Editing a minibinder against a YCII-related protein

The starting design is a 64-residue minibinder that rests its first two helices against a YCII-related domain-containing protein from Sphingomonadaceae. Every structure and binding outcome here is computed, with nothing measured in the lab.

Target sequence: MFIISLTYTAGLEALEPHRPAHRAWLDQGIADGWMLLAGPRNPRDGGIILARGTRAELQEQAATDPFFQNGLSTFDLIEFNAVRAAAGVTLESLLA

Starting design: MEIPEFNNIYEFSKFVREEGASDEVRAILLKEYHKLRNKIGVDSAAQRRKVFRILYRKYRRLVR

A model of the two together, with the target as the first chain:
Amino acid sequence: MFIISLTYTAGLEALEPHRPAHRAWLDQGIADGWMLLAGPRNPRDGGIILARGTRAELQEQAATDPFFQNGLSTFDLIEFNAVRAAAGVTLESLLA
Amino acid sequence: MEIPEFNNIYEFSKFVREEGASDEVRAILLKEYHKLRNKIGVDSAAQRRKVFRILYRKYRRLVR
């Protein structure tokens, strides 16, 4: 399991022309099965993605983000082992 | 021959990884997936079947 931490390197005003493409990229990542959850950070200086796959696969996927491709963000991959979950969250479905 | 059905790129990537594909082979396949998705699309079942058939054939050529 991975957290993909997105950090904006430009102000929110510079991001706005690219935000529709970034949202489409998030929707595609969920549809593509590697992205499980995504949301903005608070404060809104970046975003958090819960992802599945290998580091190499996720580096390739994260690099297709329109924000990253336009030099508006960076990303970091934080690997962790999912060993505990609340009722209603199944580790099997997250790791399938 | 029967080609496995894949619903998304995560399933395809997992399949080839479990068959022993290297990180290098999988990176090539992911790059090809993004090209095919842009050219063909993956919104319909027919589009997905076409994309993953091309990807599966490329995988087989990469591993003989």

On binder helix 1, Tyr10 lies against the target's Gly33, Trp34, Arg52 and Ala96, while Arg17 pairs with target Glu57. Helix 2 runs past target Glu57, Glu60, Gln61 and Thr64 and reaches Gln28 and Asp32. Each step edits the baseline, meaning the best design so far, and is compared with it.

1. Q: What does I9K do on helix 1? A: Predicted affinity falls, and the edit is dropped. Binder Ile9 rests against target Asp32. Lysine might seem a natural partner for that acid, but the variant cannot be placed reliably, so there is no evidence that they pair.

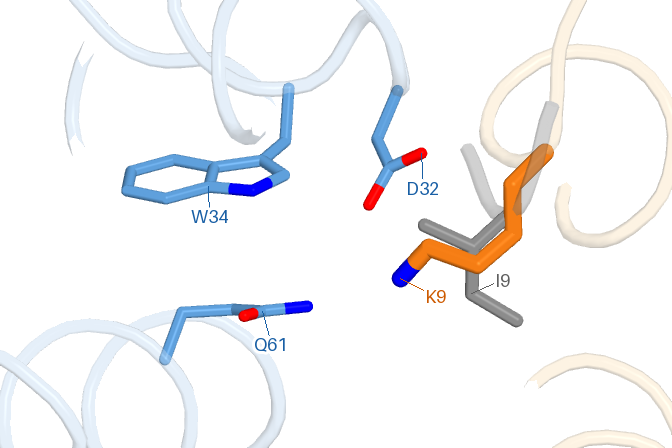
I9K with target Asp32, Trp34 and Gln61, showing the old side chain in gray, the new one in orange and target residues in blue. Here and below, any dashes link polar atoms that lie close in one sampled model; some don't hold up in repeat predictions, and the text doesn't count them.

2. Q: How does Y10E fare next door? A: It comes out behind in the prediction, so Tyr10 stays. Besides its packing, this binder residue hydrogen-bonds to the backbones of target Asp32 and Ala96. Glutamate's placement is uncertain, but a smaller, charged side chain probably cannot cover the surface that the ring does.

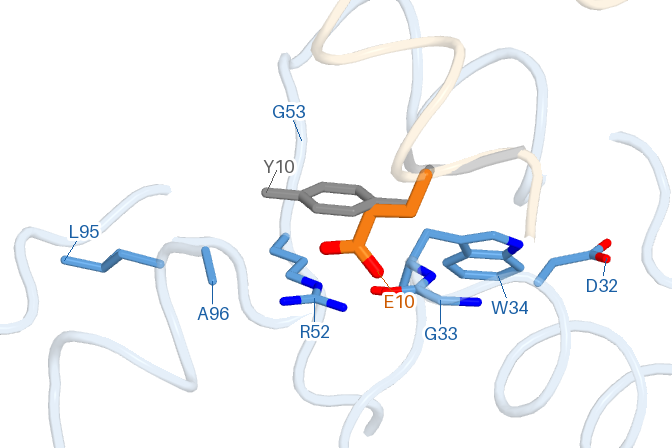
Y10E laid onto the baseline pose, with target residues including Asp32, Trp34, Arg52 and Ala96.

3. Q: What about K14F/R26S/K31E, across helices 1 and 2? A: The combination is predicted to bind worse and is set aside. Binder Lys14 touches target Ala96, while Arg26 and Lys31 form salt bridges to target Glu57 and Glu60. The new contacts are unclear. Glutamate at binder position 31 may repel target Glu60, though no single edit can be blamed.

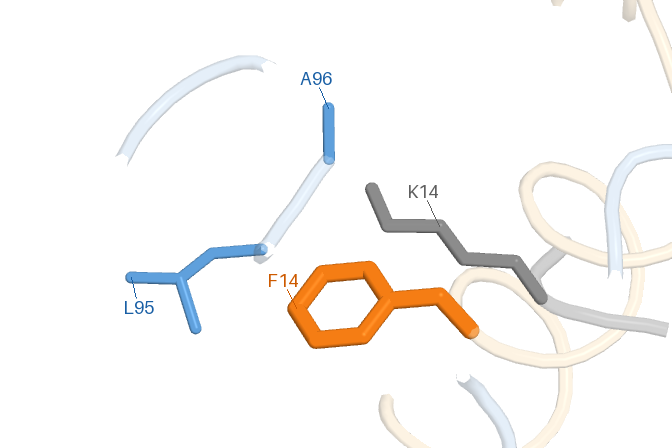
K14F with target Leu95 and Ala96.

4. Q: What follows from R17Q on helix 1? A: Predicted affinity falls, and arginine remains. Binder Arg17 lies against target Thr54 and forms a salt bridge with Glu57. No dependable pose emerges for the variant, but neutral glutamine cannot keep that charge pair, which likely accounts for the loss.

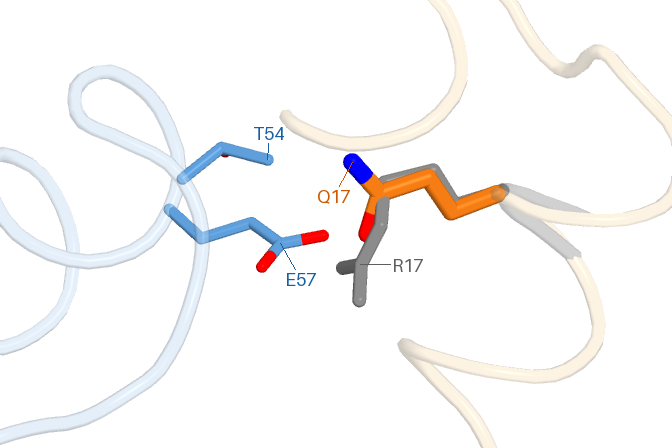
R17Q laid onto the baseline pose, with target Thr54 and Glu57.

5. Q: How does helix 2 take D23L/R26L/H34F? A: The variant comes out behind in the prediction and is discarded. Binder Asp23 grazes target Ala56, Arg26 pairs with target Glu57, and His34 hydrogen-bonds to target Gln61. Hydrophobic replacements cannot make those polar links, but their positions are uncertain and their effects cannot be separated.

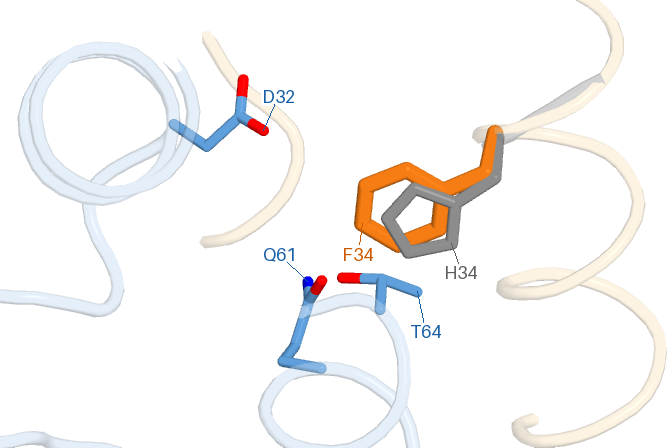
H34F laid onto the baseline pose, with target Asp32, Gln61 and Thr64.

6. Q: And R26Y alone? A: It is predicted to bind worse, leaving the starting design as the baseline. Tyrosine gives up the salt bridge to target Glu57 and introduces a bulky ring. The ring may fit poorly here, although without a trustworthy pose the cause stays open.

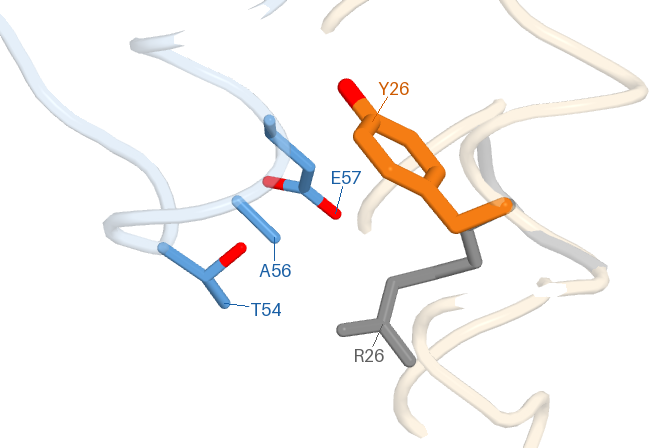
R26Y laid onto the baseline pose, with target Thr54, Ala56 and Glu57.

7. Q: What happens with E5K/R26S/K31R? A: Predicted affinity rises sharply, and all three edits enter the baseline. Binder Arg31 keeps lysine's packing and salt bridge with target Glu60. Binder Ser26 only brushes target Glu57, and loop position 5 has no lasting contact before or after. Salt bridges are actually lost, from binder position 26 to target Glu57 and from binder Arg37 to target Asp32. The contacts do not explain the gain, and no one edit can claim it.

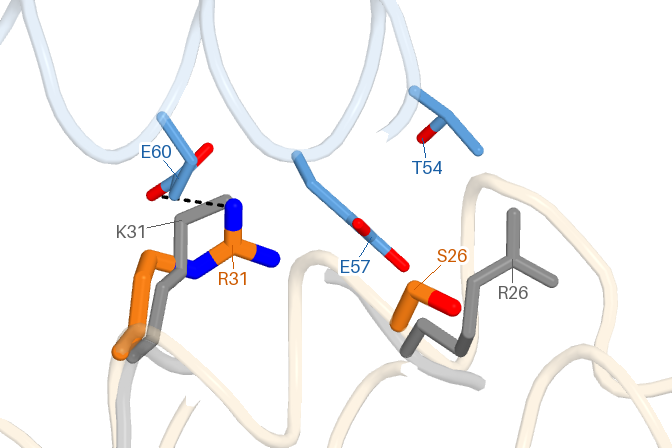
K31R and R26S with target Thr54, Glu57 and Glu60.

8. Q: What does Y33I do on helix 2? A: Predicted affinity falls steeply, so tyrosine stays. Binder Tyr33 both leans on and hydrogen-bonds to target Asp32. Isoleucine has no reliable placement, but being shorter and lacking a hydroxyl, it is probably a poor partner for that acid.

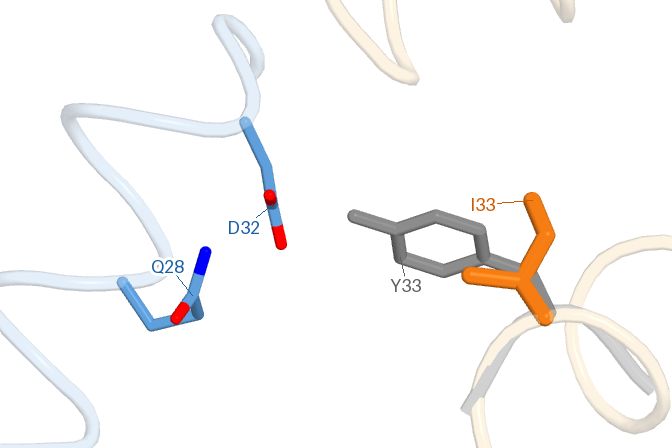
Y33I with target Gln28 and Asp32.

9. Q: How about S13K on helix 1? A: It comes out far behind in the prediction and is dropped. Binder Ser13 makes only glancing contact with target Glu57. Lysine offers a complementary charge, yet the variant finds no convincing pose, perhaps because there is too little room for a long side chain.

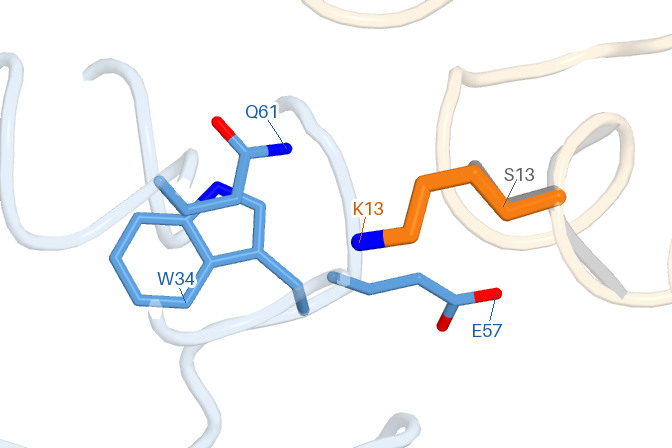
S13K laid onto the baseline pose, with target Trp34, Glu57 and Gln61.

10. Q: What comes of V51I on helix 3? A: Predicted affinity is essentially unchanged, and the baseline keeps valine. Neither side chain stays in touch with the target, so the extra carbon presumably has little to act on.

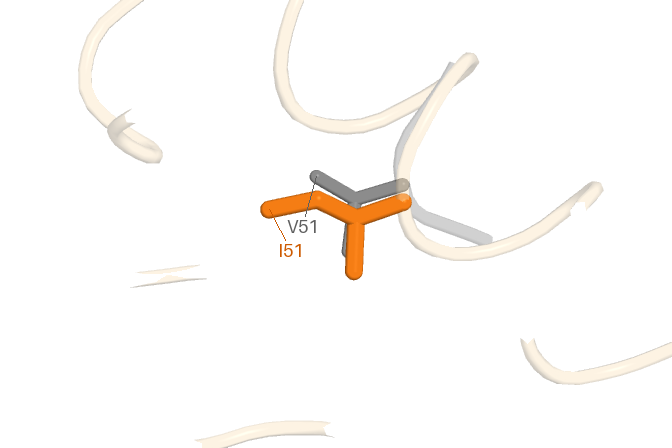
V51I, with no target residue near enough to draw.

11. Q: How does K14R fare on helix 1? A: It is predicted to bind better and is carried forward. In the current baseline, binder Lys14 no longer holds a steady contact, whereas Arg14 settles against target Ala96. Both are positive, so arginine's longer reach and broad, flat tip are the likely advantage.

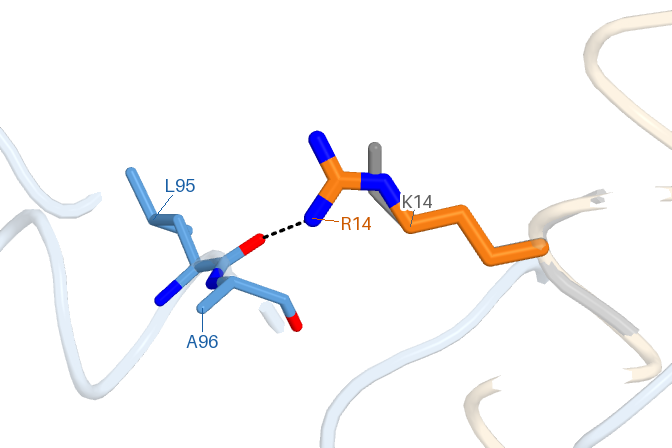
K14R with target Leu95 and Ala96.

12. Q: What does H34Y do on helix 2? A: The variant is predicted to bind much worse, so histidine stays. Binder His34 hydrogen-bonds to target Gln61 and touches Thr64. Tyrosine touches both but loses the hydrogen bond, suggesting that the smaller ring positions its polar atoms better. The salt bridge from binder Arg37 to target Asp32 returns without rescuing the design.

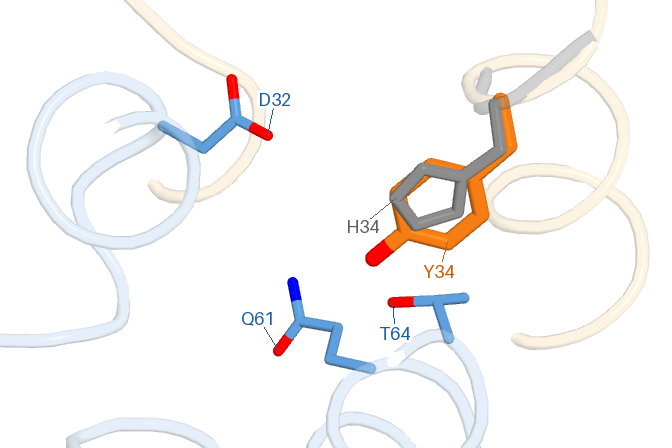
H34Y with target Asp32, Gln61 and Thr64.

13. Q: And A27V, earlier on the same helix? A: Predicted affinity rises, and valine joins the baseline. Binder Ala27 touches target Glu60, while Val27 reaches Ala56 as well. Its two extra methyl groups plausibly fill a small gap against the target helix.

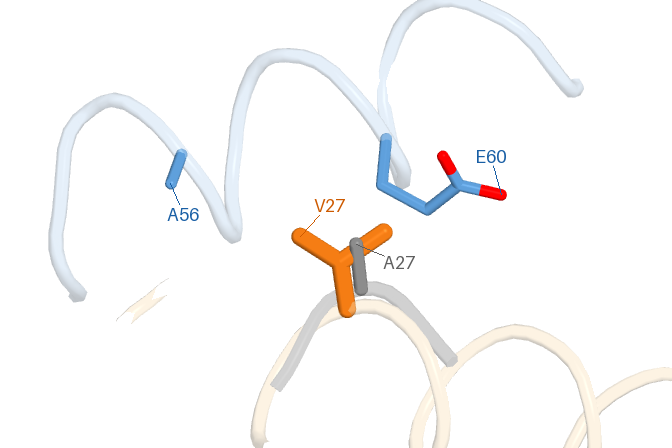
A27V with target Ala56 and Glu60.

14. Q: What happens with S26E/V27N/R37T on helix 2? A: The set comes out far behind in the prediction and is discarded. Binder Ser26 skims target Glu57, Val27 fits against target Ala56 and Glu60, and Arg37 meets target Gln28. The new arrangement is uncertain. Charge repulsion from glutamate, poorer packing by asparagine and threonine's shorter reach could each contribute.

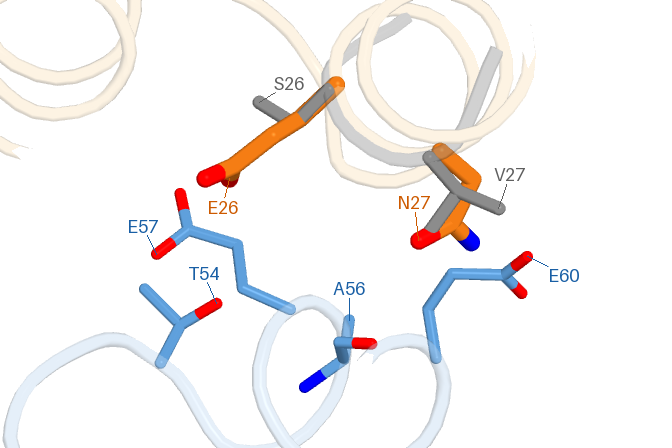
V27N and S26E laid onto the baseline pose, with target Thr54, Ala56, Glu57 and Glu60.

15. Q: How does Y10F/R31L/Y33M compare? A: Predicted affinity falls sharply, and the baseline stands. The binder loses the Tyr10 hydroxyl that bonds to target Ala96, the Arg31 charge that pairs with target Glu60, and the Tyr33 hydroxyl that bonds to target Asp32. Any of these may matter, and the replacements cannot be placed with confidence.

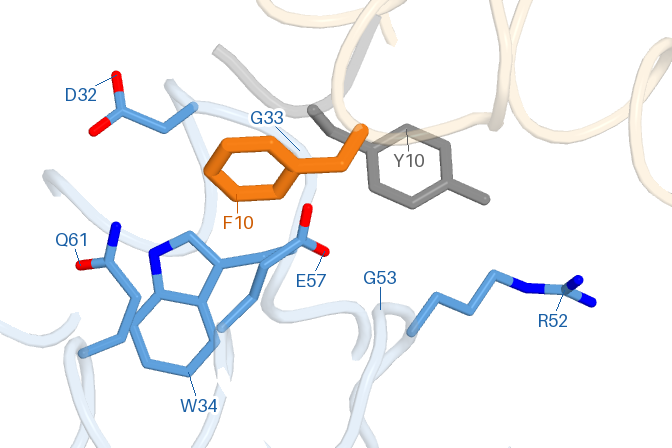
Y10F with target residues including Asp32, Gly33, Trp34 and Arg52.

16. Q: What about N8M/D23E/Y33G? A: It is predicted to bind far worse and is not kept. Binder Asn8, in the loop before helix 1, touches target Asp32, and binder Asp23 now rests on target Ala56. Glycine removes the Tyr33 side chain and may loosen the binder's helix 2. That would agree with step 8, but the pose is unresolved and the other edits may share the blame.

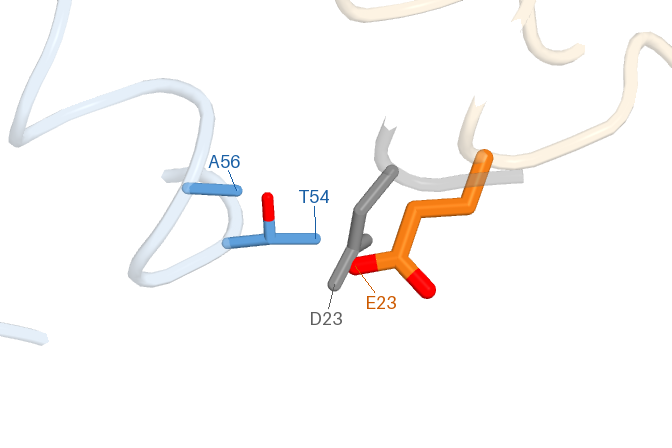
D23E laid onto the baseline pose, with target Thr54 and Ala56.

The best design carries E5K/K14R/R26S/A27V/K31R. It is predicted to bind far better than the start, with a confidently modelled interface.

Final design: MEIPKFNNIYEFSRFVREEGASDEVSVILLREYHKLRNKIGVDSAAQRRKVFRILYRKYRRLVR

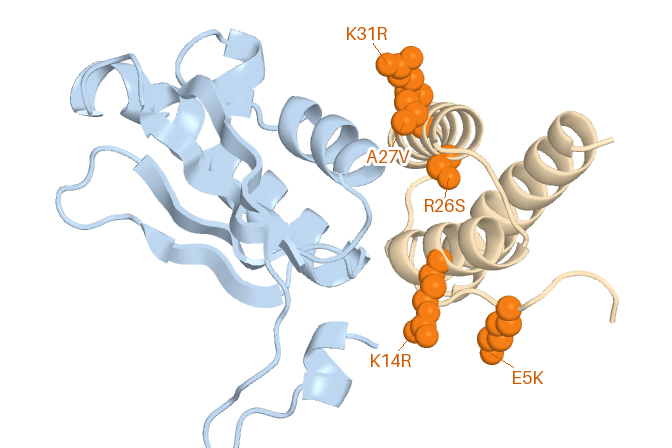
The final complex, with the target in pale blue, the binder in pale orange and side chains that differ from the start as orange spheres.

The predictions favor a binder that meets this target's acids with well-placed partners: Tyr33 for target Asp32, Arg17 for target Glu57 and Arg31 for target Glu60. They also favor binder Tyr10 against the target's loops, Arg14 reaching target Ala96, and His34 hydrogen-bonding to target Gln61. Binder Val27 and the unedited Leu30 supply hydrophobic packing along the target helix, and a small serine is accommodated at binder position 26.

They disfavor adding positive charge indiscriminately, since lysine at binder position 9 or 13 loses ground despite a nearby target acid. The other choices they weigh against on the binder are glutamate at 10, glutamine at 17, isoleucine at 33, and tyrosine at 26 or 34.